The target is the right-handed beta helix region of a protein from Actinomycetes.

Target sequence: MRPHTPVPLTLAVLCAATLAGPAAAAEPAAAGEVVYTVDSTADLPAARRGSGECRTAAGTCTLRAAVQASNVRPGRIALPEGRFVLTVRPNPALAITPIPDASAGNLAVVRPTTITGAGAGRTVVDANGIDRAFTTTANTTISDLTITGGVTRKRELLFITAGGGVLNSARLTLRRVEVRGNRADYGGGIFNLPGSDLTIEDSVVAGNEAGEAGGIRFDWSGTVRGTRIEGNRAVNPHRITHPASLGGRGGGIDLRGPGPLTIVGSTITGNSATDGGAGINAAPAYLDSVAPPNGGFPLSLVVLRDSTVTGNTGSTDCARAFSWFQVSGGDVDRSCRAGTSGAARPG

Starting minibinder sequence: MKDYKKLIKKLQKKLSDERLEILLFMLQKIMYEVEQAIEDGEIDEETKEKFREAFEKILEKILKGELNYSEAIKKLSSIENVDQIIDFFKKF

In silico complex, binder last:
């Protein structure tokens, strides 16, 4: 008869450390929070628009129907593993009217929502080249899924050609996501509009392409933590149509605003840009149209901590105008080091 | 104007500017926030009509080249509540 032996504490610690992500990803629903459990990978709208029910004409709860339901009754959307290919093509819409619900085209999230998949690579949202994948105008958390196949197009009544994966105008949190293979004119993976905030953690932003900001465009503040930004491209395919911004800047990241943009424990490598900042480009918003008066020129602030910014091609790893790069630790190229070009230092 | 679809089409044909795209999206988001405030009982339908009229005036100023996009974007970026939305539109 063998004596029982308790599991060694070191093994329990290693298992807990290895599985820490599931505990974080499995944050419990708040009391009274609505939960929409998606049970189909089909792309079908809710049978009754505005009902707050996640139910299609087929009797299923699809991702689209869940987003539509959460836009009525804000809640949590739980996605199983699977490939969610968007097939409901965008309809012509007024660019100036209120943002349409998520009944067609991109998944427009207009009320506070949490979307959780089964893991990047296991839950895949594929916009299938028909529109961007998500537009977020309310505080949103998206975790544990892949966003791919997003392509922005100028539609007859829509002007904005930004955010191939995501166009964000609120506080957006991305955790353990992969944003890859998306394309736009601005912010191939993600575009973070003025006045908004993006936090991206433990994620991958890869293989995205734009005229400006291949991976991520920040026009305000943001945080990039534990994240790989790689293989993104800023290529000026139109070359002649935007005299104020020629494009081709910010292969990985383009900051066009005050920041702060905080980058911690992250890797920005293998990105490319034709005109500058193949890893990171930073400049104050609208520099090309207005120079501030003497001495008070606002700076764009980039904080790089324990991060790698090397091996970006086609131009320098970092480029900046009237911006301050605060660098500590990590392996960053000389082009990313502290100082400003023609602007006062932060007070 | 009661048919701003025509204004939008004119803007699309005449202007190709990143700042205009951003400005129009921000204005659209504000109109959505106004609709939500009405549904929540924070503002009435008369005030909604005033916002619609101000929105049309902004579009007309853009068409005439009378609006600085960068300054408008900057002001809109600091709006945090409905009262500040009202103040922004009073200037038009």
């Amino acid at each position: 008869m063998r004596p029982h032996t308790p599991v060694p504490l070191t093994l329990a610690v290693l298992c807990a450390a290895t599985l820490a992500g599931p505990a974080a990803a499995a944050e419990p629903a708040a009391a009274g929070e609505v939960v929409y459990t998606v049970d189909s990978t089909a792309d079908l709208p809710a049978a009754r628009r505005g009902s707050g029910e996640c139910r299609t004409a087929a009797g299923t709860c699809t991702l689209r129907a869940a987003v539509q339901a959460s836009n009525v009754r804000p809640g949590r959307i739980a996605l199983p593993e699977g490939r969610f290919v968007l097939t409901v093509r965008p309809n012509p819409a007024l660019a100036i009217t209120p943002i349409p619900d998520a009944s067609a085209g991109n998944l427009a999230v207009v009320r506070p929502t949490t979307i959780t998949g089964a893991g990047a690579g296991r839950t895949v949202v594929d916009a299938n080249g028909i529109d961007r994948a998500f537009t977020t105008t309310a505080n949103t958390t998206i975790s544990d899924l892949t966003i791919t196949g997003g392509v922005t197009r100028k539609r007859e009544l829509l002007f904005i050609t930004a955010g191939g994966g995501v166009l964000n105008s609120a506080r957006l949190t991305l955790r353990r996501v992969e944003v890859r293979g998306n394309r736009a004119d601005y912010g191939g993976g993600i575009f973070n509009l003025p006045g908004s905030d993006l936090t991206i953690e433990d994620s991958v932003v890869a293989g995205n392409e734009a005229g400006e900001a291949g991976g991520i465009r920040f026009d305000w503040s943001g945080t990039v933590r534990g994240t790989r930004i790689e293989g993104n491209r800023a290529v000026n395919p139109h070359r002649i149509t935007h005299p104020a911004s020629l494009g081709g800047r910010g292969g990985g990241i383009d900051l066009r605003g005050p920041g702060p943009l905080t980058i911690v424990g992250s890797t920005i490598t293998g990105n490319s840009a034709t005109d500058g900042g193949a890893g990171i480009n930073a400049a104050p918003a609208y520099l090309d149209s207005v120079a501030p008066p003497n001495g008070g020129f606002p700076l764009s602030l980039v904080v790089l901590r324990d991060s790698t910014v090397t091996g970006n091609t086609g131009s320098t790893d970092c480029a900046r105008a009237f911006s301050w790069f605060q660098v500590s630790g990590g392996d960053v190229d000389r082009s990313c080091r502290a100082g400003t070009s023609g602007a006062a230092r932060p007070g | 104007m009661k048919d701003y679809k025509k204004l939008i089409k004119k803007l699309q044909k005449k202007l190709s500017d990143e700042r205009l795209e951003i400005l129009l999206f921000m204005l659209q988001k504000i109109m959505y926030e106004v609709e939500q405030a009405i549904e929540d009982g924070e503002i009435d339908e008369e005030t909604k009509e005033k916002f619609r009229e101000a929105f049309e005036k902004i579009l007309e100023k853009i068409l005439k080249g009378e609006l600085n996009y960068s300054e408008a974007i900057k002001k809109l970026s600091s709006i945090e509540n409905v009262d500040q939305i009202i103040d922004f539109f009073k200037k038009f």

All structures and changes in binding described here are computed predictions, not laboratory measurements.

The first variant carries S16L, in a loop of the binder. Our model suggests that this swap has little effect on recognition of the target. The binder cannot be placed reliably with either the small, polar serine or the hydrophobic leucine, so there are no contacts to compare. The starting design remains the incumbent, the best design so far.

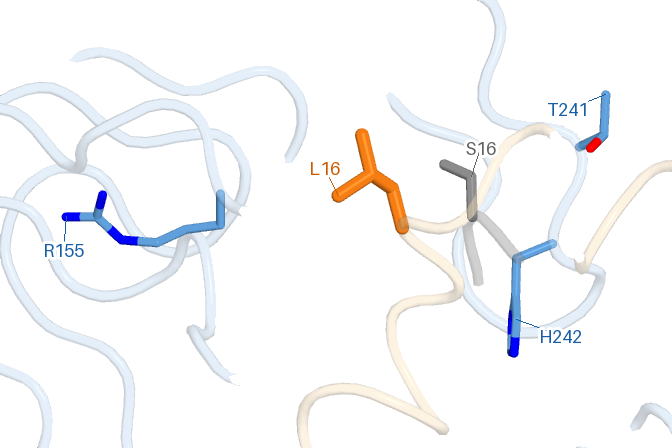
Binder swap S16L with target R155, T241 and H242, showing the old side chain in gray, the new one in orange and target residues in blue. Dashes in these pictures mark polar contacts in a single prediction; only those that persist from model to model count as bonds in the text.

With Y32L, in helix 2 of the binder, predicted binding improves. The binder now takes up a defined position, with L32 resting against target P100 and V110. A compact aliphatic side chain may suit this nonpolar patch better than a bulky ring bearing a hydroxyl, although the tyrosine has no dependable placement for comparison. This variant becomes the incumbent.

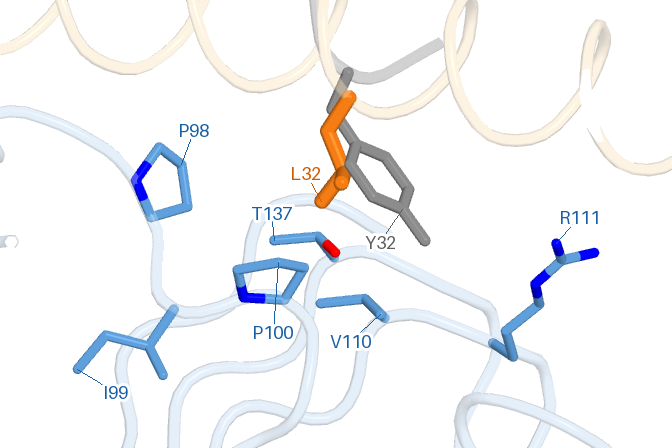
Binder swap Y32L with target I99, P100 and V110.

K74R/E80K, which alters binder helix 4 and a loop, is a probable improvement in the model. Neither position makes a consistent contact with the target before or after, so direct contacts do not explain the gain. K74R keeps a positive charge and E80K reverses a negative one, but their effects cannot be separated. Both are carried forward.

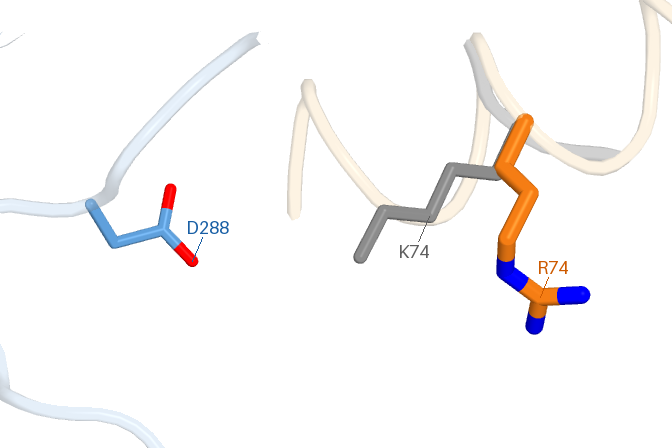
Binder swap K74R with target D288.

Our model suggests that E18Y, in helix 2, hinders recognition of the target. Binder E18 lies against target Y186 and forms a salt bridge with target R217, despite the nearby negative charges of target E212 and D219. The tyrosine keeps the Y186 contact, reaches target H242 and Y286, and makes hydrogen bonds with R217 and H242, the latter involving backbone. The charge pair appears to be worth more than the added packing and the relief from like charges. E18 stays.

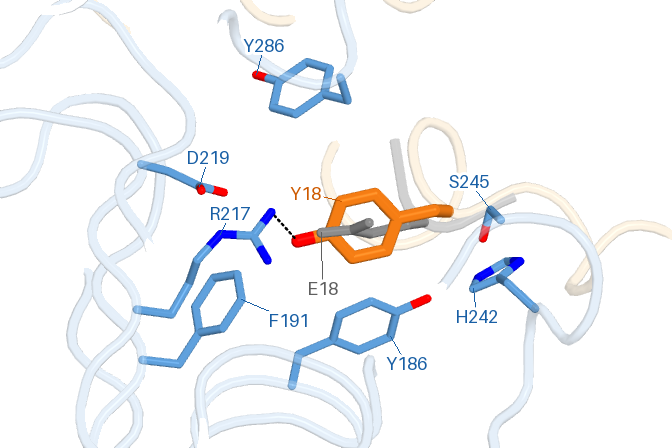
Binder swap E18Y with target Y186, R217, H242 and Y286.

Binding with S70E/S78N, both in helix 4, is predicted to hold. Binder S70 hydrogen-bonds to target D288 and the backbone of target Y286, whereas the glutamate only leans against Y286. Binder position 78 goes from no consistent contact to grazing target W220. The serine's hydrogen bonds therefore seem either dispensable or offset by the new contacts. Neither swap is kept.

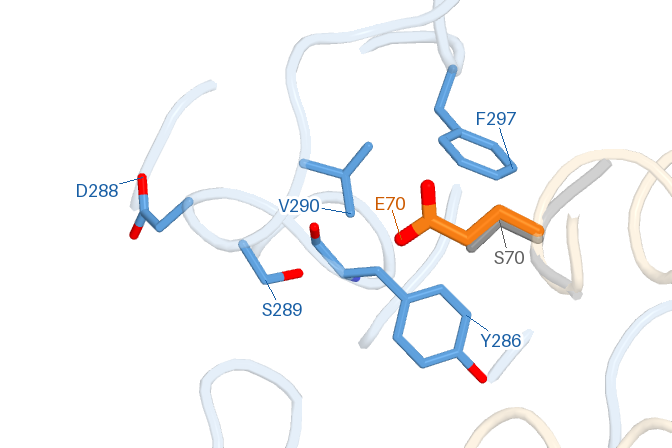
Binder swap S70E with target Y286 and D288.

K29L/L32M/S77V, spanning helices 2 and 4, is a probable impairment in the model, and a large one. In the incumbent, K29 lies along target T137 and S169 and hydrogen-bonds to the S169 backbone. Binder L32 meets target I99 and V110, and binder S77 meets target P194 and W220. After the swaps, the binder has no reliable placement. Losing the lysine's polar tip is a plausible cause, but the longer methionine or branched valine could also fit poorly. All three swaps are dropped.

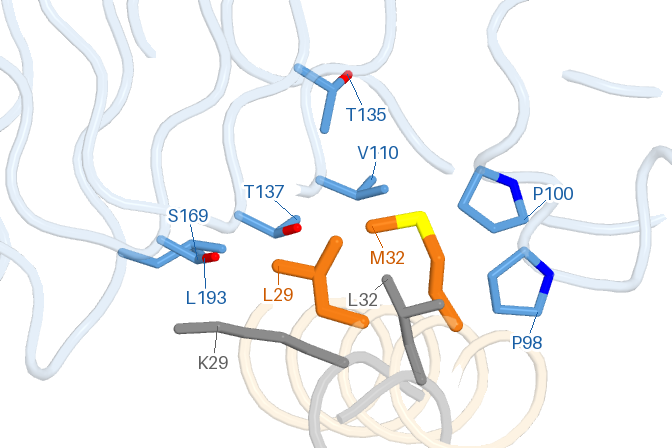
Binder swaps K29L/L32M with target V110, T137 and S169.

Our model suggests that E21D/F25Y, in helix 2, weakens recognition of the target. Binder E21 contacts target I160, while binder F25 sits in a largely hydrophobic patch formed by target I99, T135, T137, L167 and L193. The variant again lacks a well-defined position. The tyrosine hydroxyl may be costly to bury, or the shorter aspartate may lose the reach of the glutamate, but the pair does not distinguish these explanations. The incumbent stands.

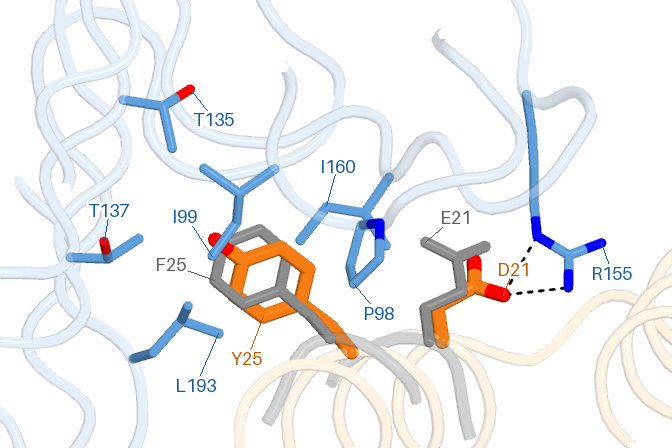
Binder swaps E21D/F25Y with target I99, T135, I160 and L193.

With I22V/D40E, also in helix 2, predicted binding worsens. Binder I22 touches target L193, P194 and Y286, and the smaller valine no longer reaches Y286. Binder position 40 forms a salt bridge with target R111 as either acid. Reduced hydrophobic packing is thus the likelier cause, though a cost from the longer glutamate is not excluded. I22 and D40 are retained.

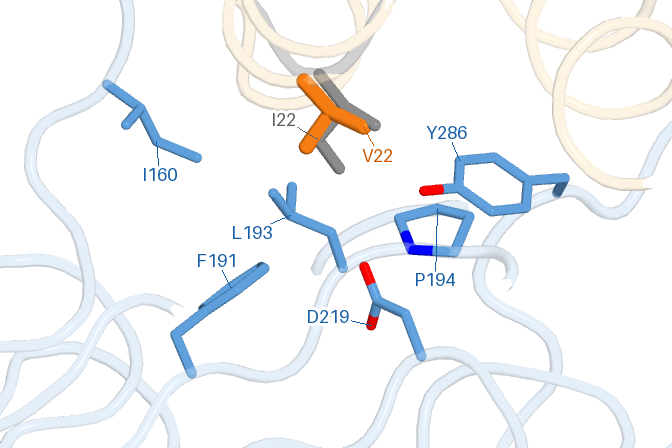
Binder swap I22V with target L193, P194 and Y286.

S77A, in helix 4, is modelled as a probable improvement. Serine and alanine both sit against target P194 and W220, so the gain comes with no new partner. A methyl group presumably suits these proline and tryptophan rings better than a hydroxyl, which gives up water on burial. The variant becomes the incumbent.

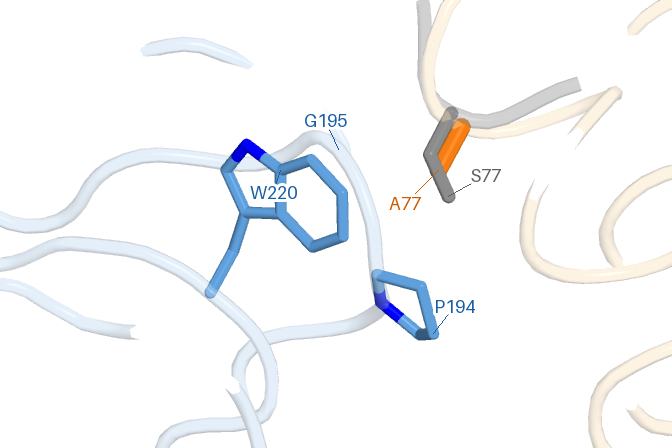
Binder swap S77A with target P194, G195 and W220.

Our model suggests that K5I/Q36L, in helices 1 and 2, enhances recognition of the target. Binder K5 only brushes target I96, whereas the isoleucine packs against it. At binder position 36, leucine gives up the glutamine's hydrogen bond to the backbone of target V110, keeps contact with target R111 and adds target I99. Each swap brings a nonpolar side chain to a target isoleucine, so either or both could account for the gain. Both are kept.

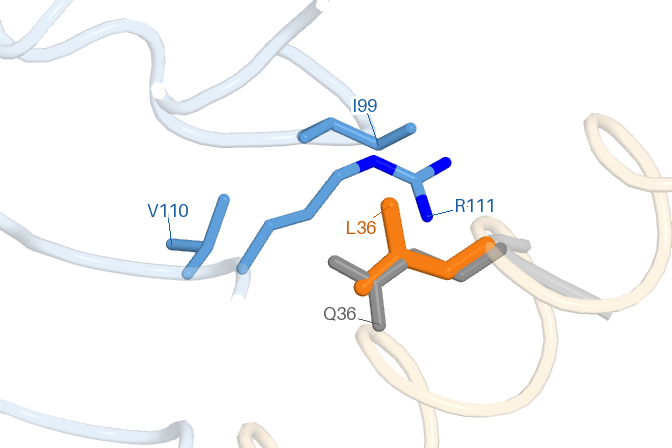
Binder swap Q36L with target I99, V110 and R111.

Binding with K29S, in helix 2, is predicted to worsen sharply. The lysine's packing against target T137 and S169 disappears, along with its hydrogen bond to the S169 backbone. The binder docks differently, with the serine against target F159. Together with the earlier variant containing K29L, this suggests that the site needs both length and a hydrogen-bond donor: serine is polar but short, and the leucine side chain has no donor. K29 stays.

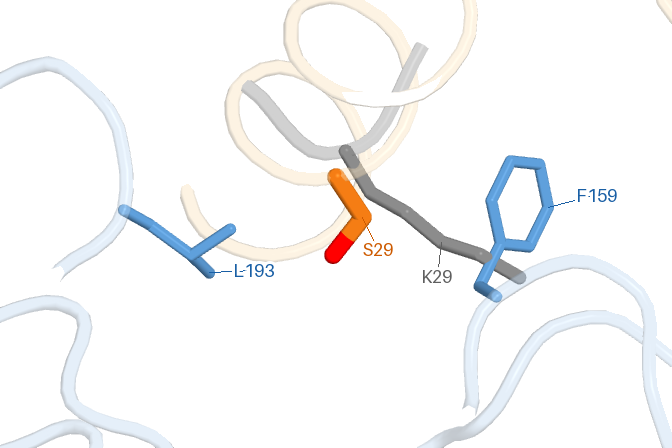
Binder swap K29S with target F159 and L193, with the old binder superimposed on the new pose.

Q12E, in helix 1, is a probable wash in the model. Binder Q12 hydrogen-bonds to the backbone of target E156 and L157 and lies against target L157 and F159. Glutamate, which lacks the amide donor, touches only E156. Elsewhere, binder F25 loses target T135 and binder L36 loses target R111. The contacts do not explain why these losses cost so little. The incumbent keeps Q12.

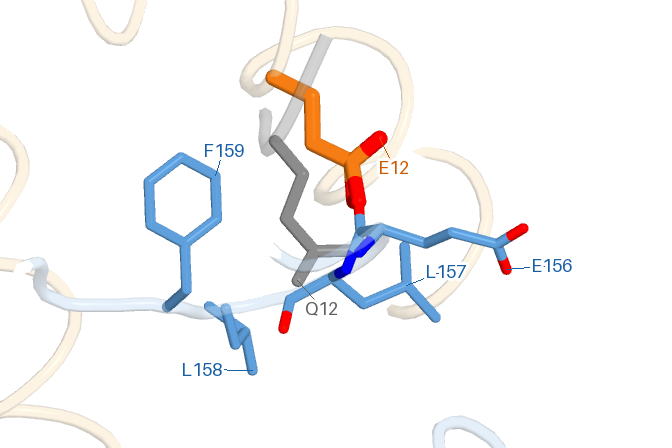
Binder swap Q12E with target E156, L157 and F159.

Our model suggests that I8A/E21Q/K75I, in helices 1, 2 and 4, strengthens recognition of the target. Binder position 8 trades target F159 for target L157 and L158. Binder Q21 keeps the glutamate's contacts with target F159, I160 and the T161 backbone, and adds a further hydrogen bond to T161. Binder position 75 has no lasting target contact in either form.

Nearby, binder L15 gains target L158, while binder Q12 gains a hydrogen bond to the backbone of target R155 and stops packing against target L157. The small alanine may let helix 1 settle along this target loop, and an amide that both donates and accepts hydrogen bonds may suit T161. No single swap can be credited, and all three pass into the incumbent.

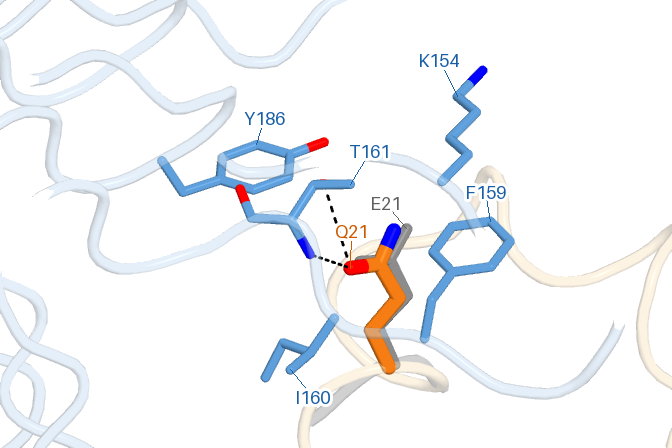
Binder swap E21Q with target F159, I160 and T161.

With M26V, in helix 2, predicted binding worsens. Methionine rests on target P194, which the shorter valine scarcely reaches. Further along the helix, binder L32, E35 and L36 gain contacts with target T137, P98 and I99, respectively. However, binder A8 and L15 lose target L158, and binder Q12 loses its bond to the target R155 backbone. The methionine's reach may help seat the binder so that helices 1 and 2 engage together. M26 is retained.

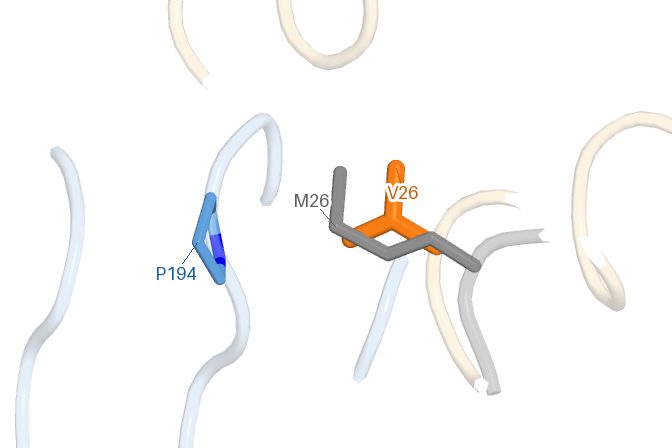
Binder swap M26V with target P194.

The best design overall carries K5I/I8A/E21Q/Y32L/Q36L/K74R/K75I/S77A/E80K. Its predicted binding is far better than that of the starting design, and its interface is modelled with confidence.

Final sequence: MKDYIKLAKKLQKKLSDERLQILLFMLQKIMLEVELAIEDGEIDEETKEKFREAFEKILEKILKGELNYSEAIRILASIKNVDQIIDFFKKF

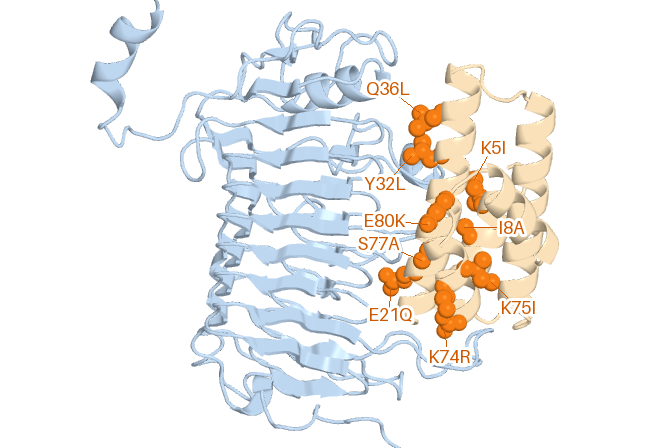
The whole final complex, with the target in pale blue, the binder in pale orange and side chains that differ from the start as orange spheres.

The predictions favor a binder whose helix 2 presents a hydrophobic face to the target. Binder I22, F25 and M26 cover the surface around target L167, F191, L193 and P194, while leucines at binder positions 32 and 36 meet target I99, V110 and R111. Polar partners accompany this face: binder K29 reaches the target S169 backbone, binder Q21 bonds to target T161, and binder E18 pairs with target R217. Further salt bridges join binder R19 to target D288, and binder E39 and D40 to target R111, though their individual value is untested.

On the flanks, the favored design sets nonpolar binder residues Y4, I5, A8 and L15 against target I96 and the target loop from L157 to F159, and alanine at binder position 77 against target P194 and W220. The predictions argue most strongly against giving up the lysine at binder position 29. They also disfavor tyrosine at 18 and valine at 26 and, less certainly because the swaps come in pairs, shortening the side chain at 21 or 22 or adding a hydroxyl at 25.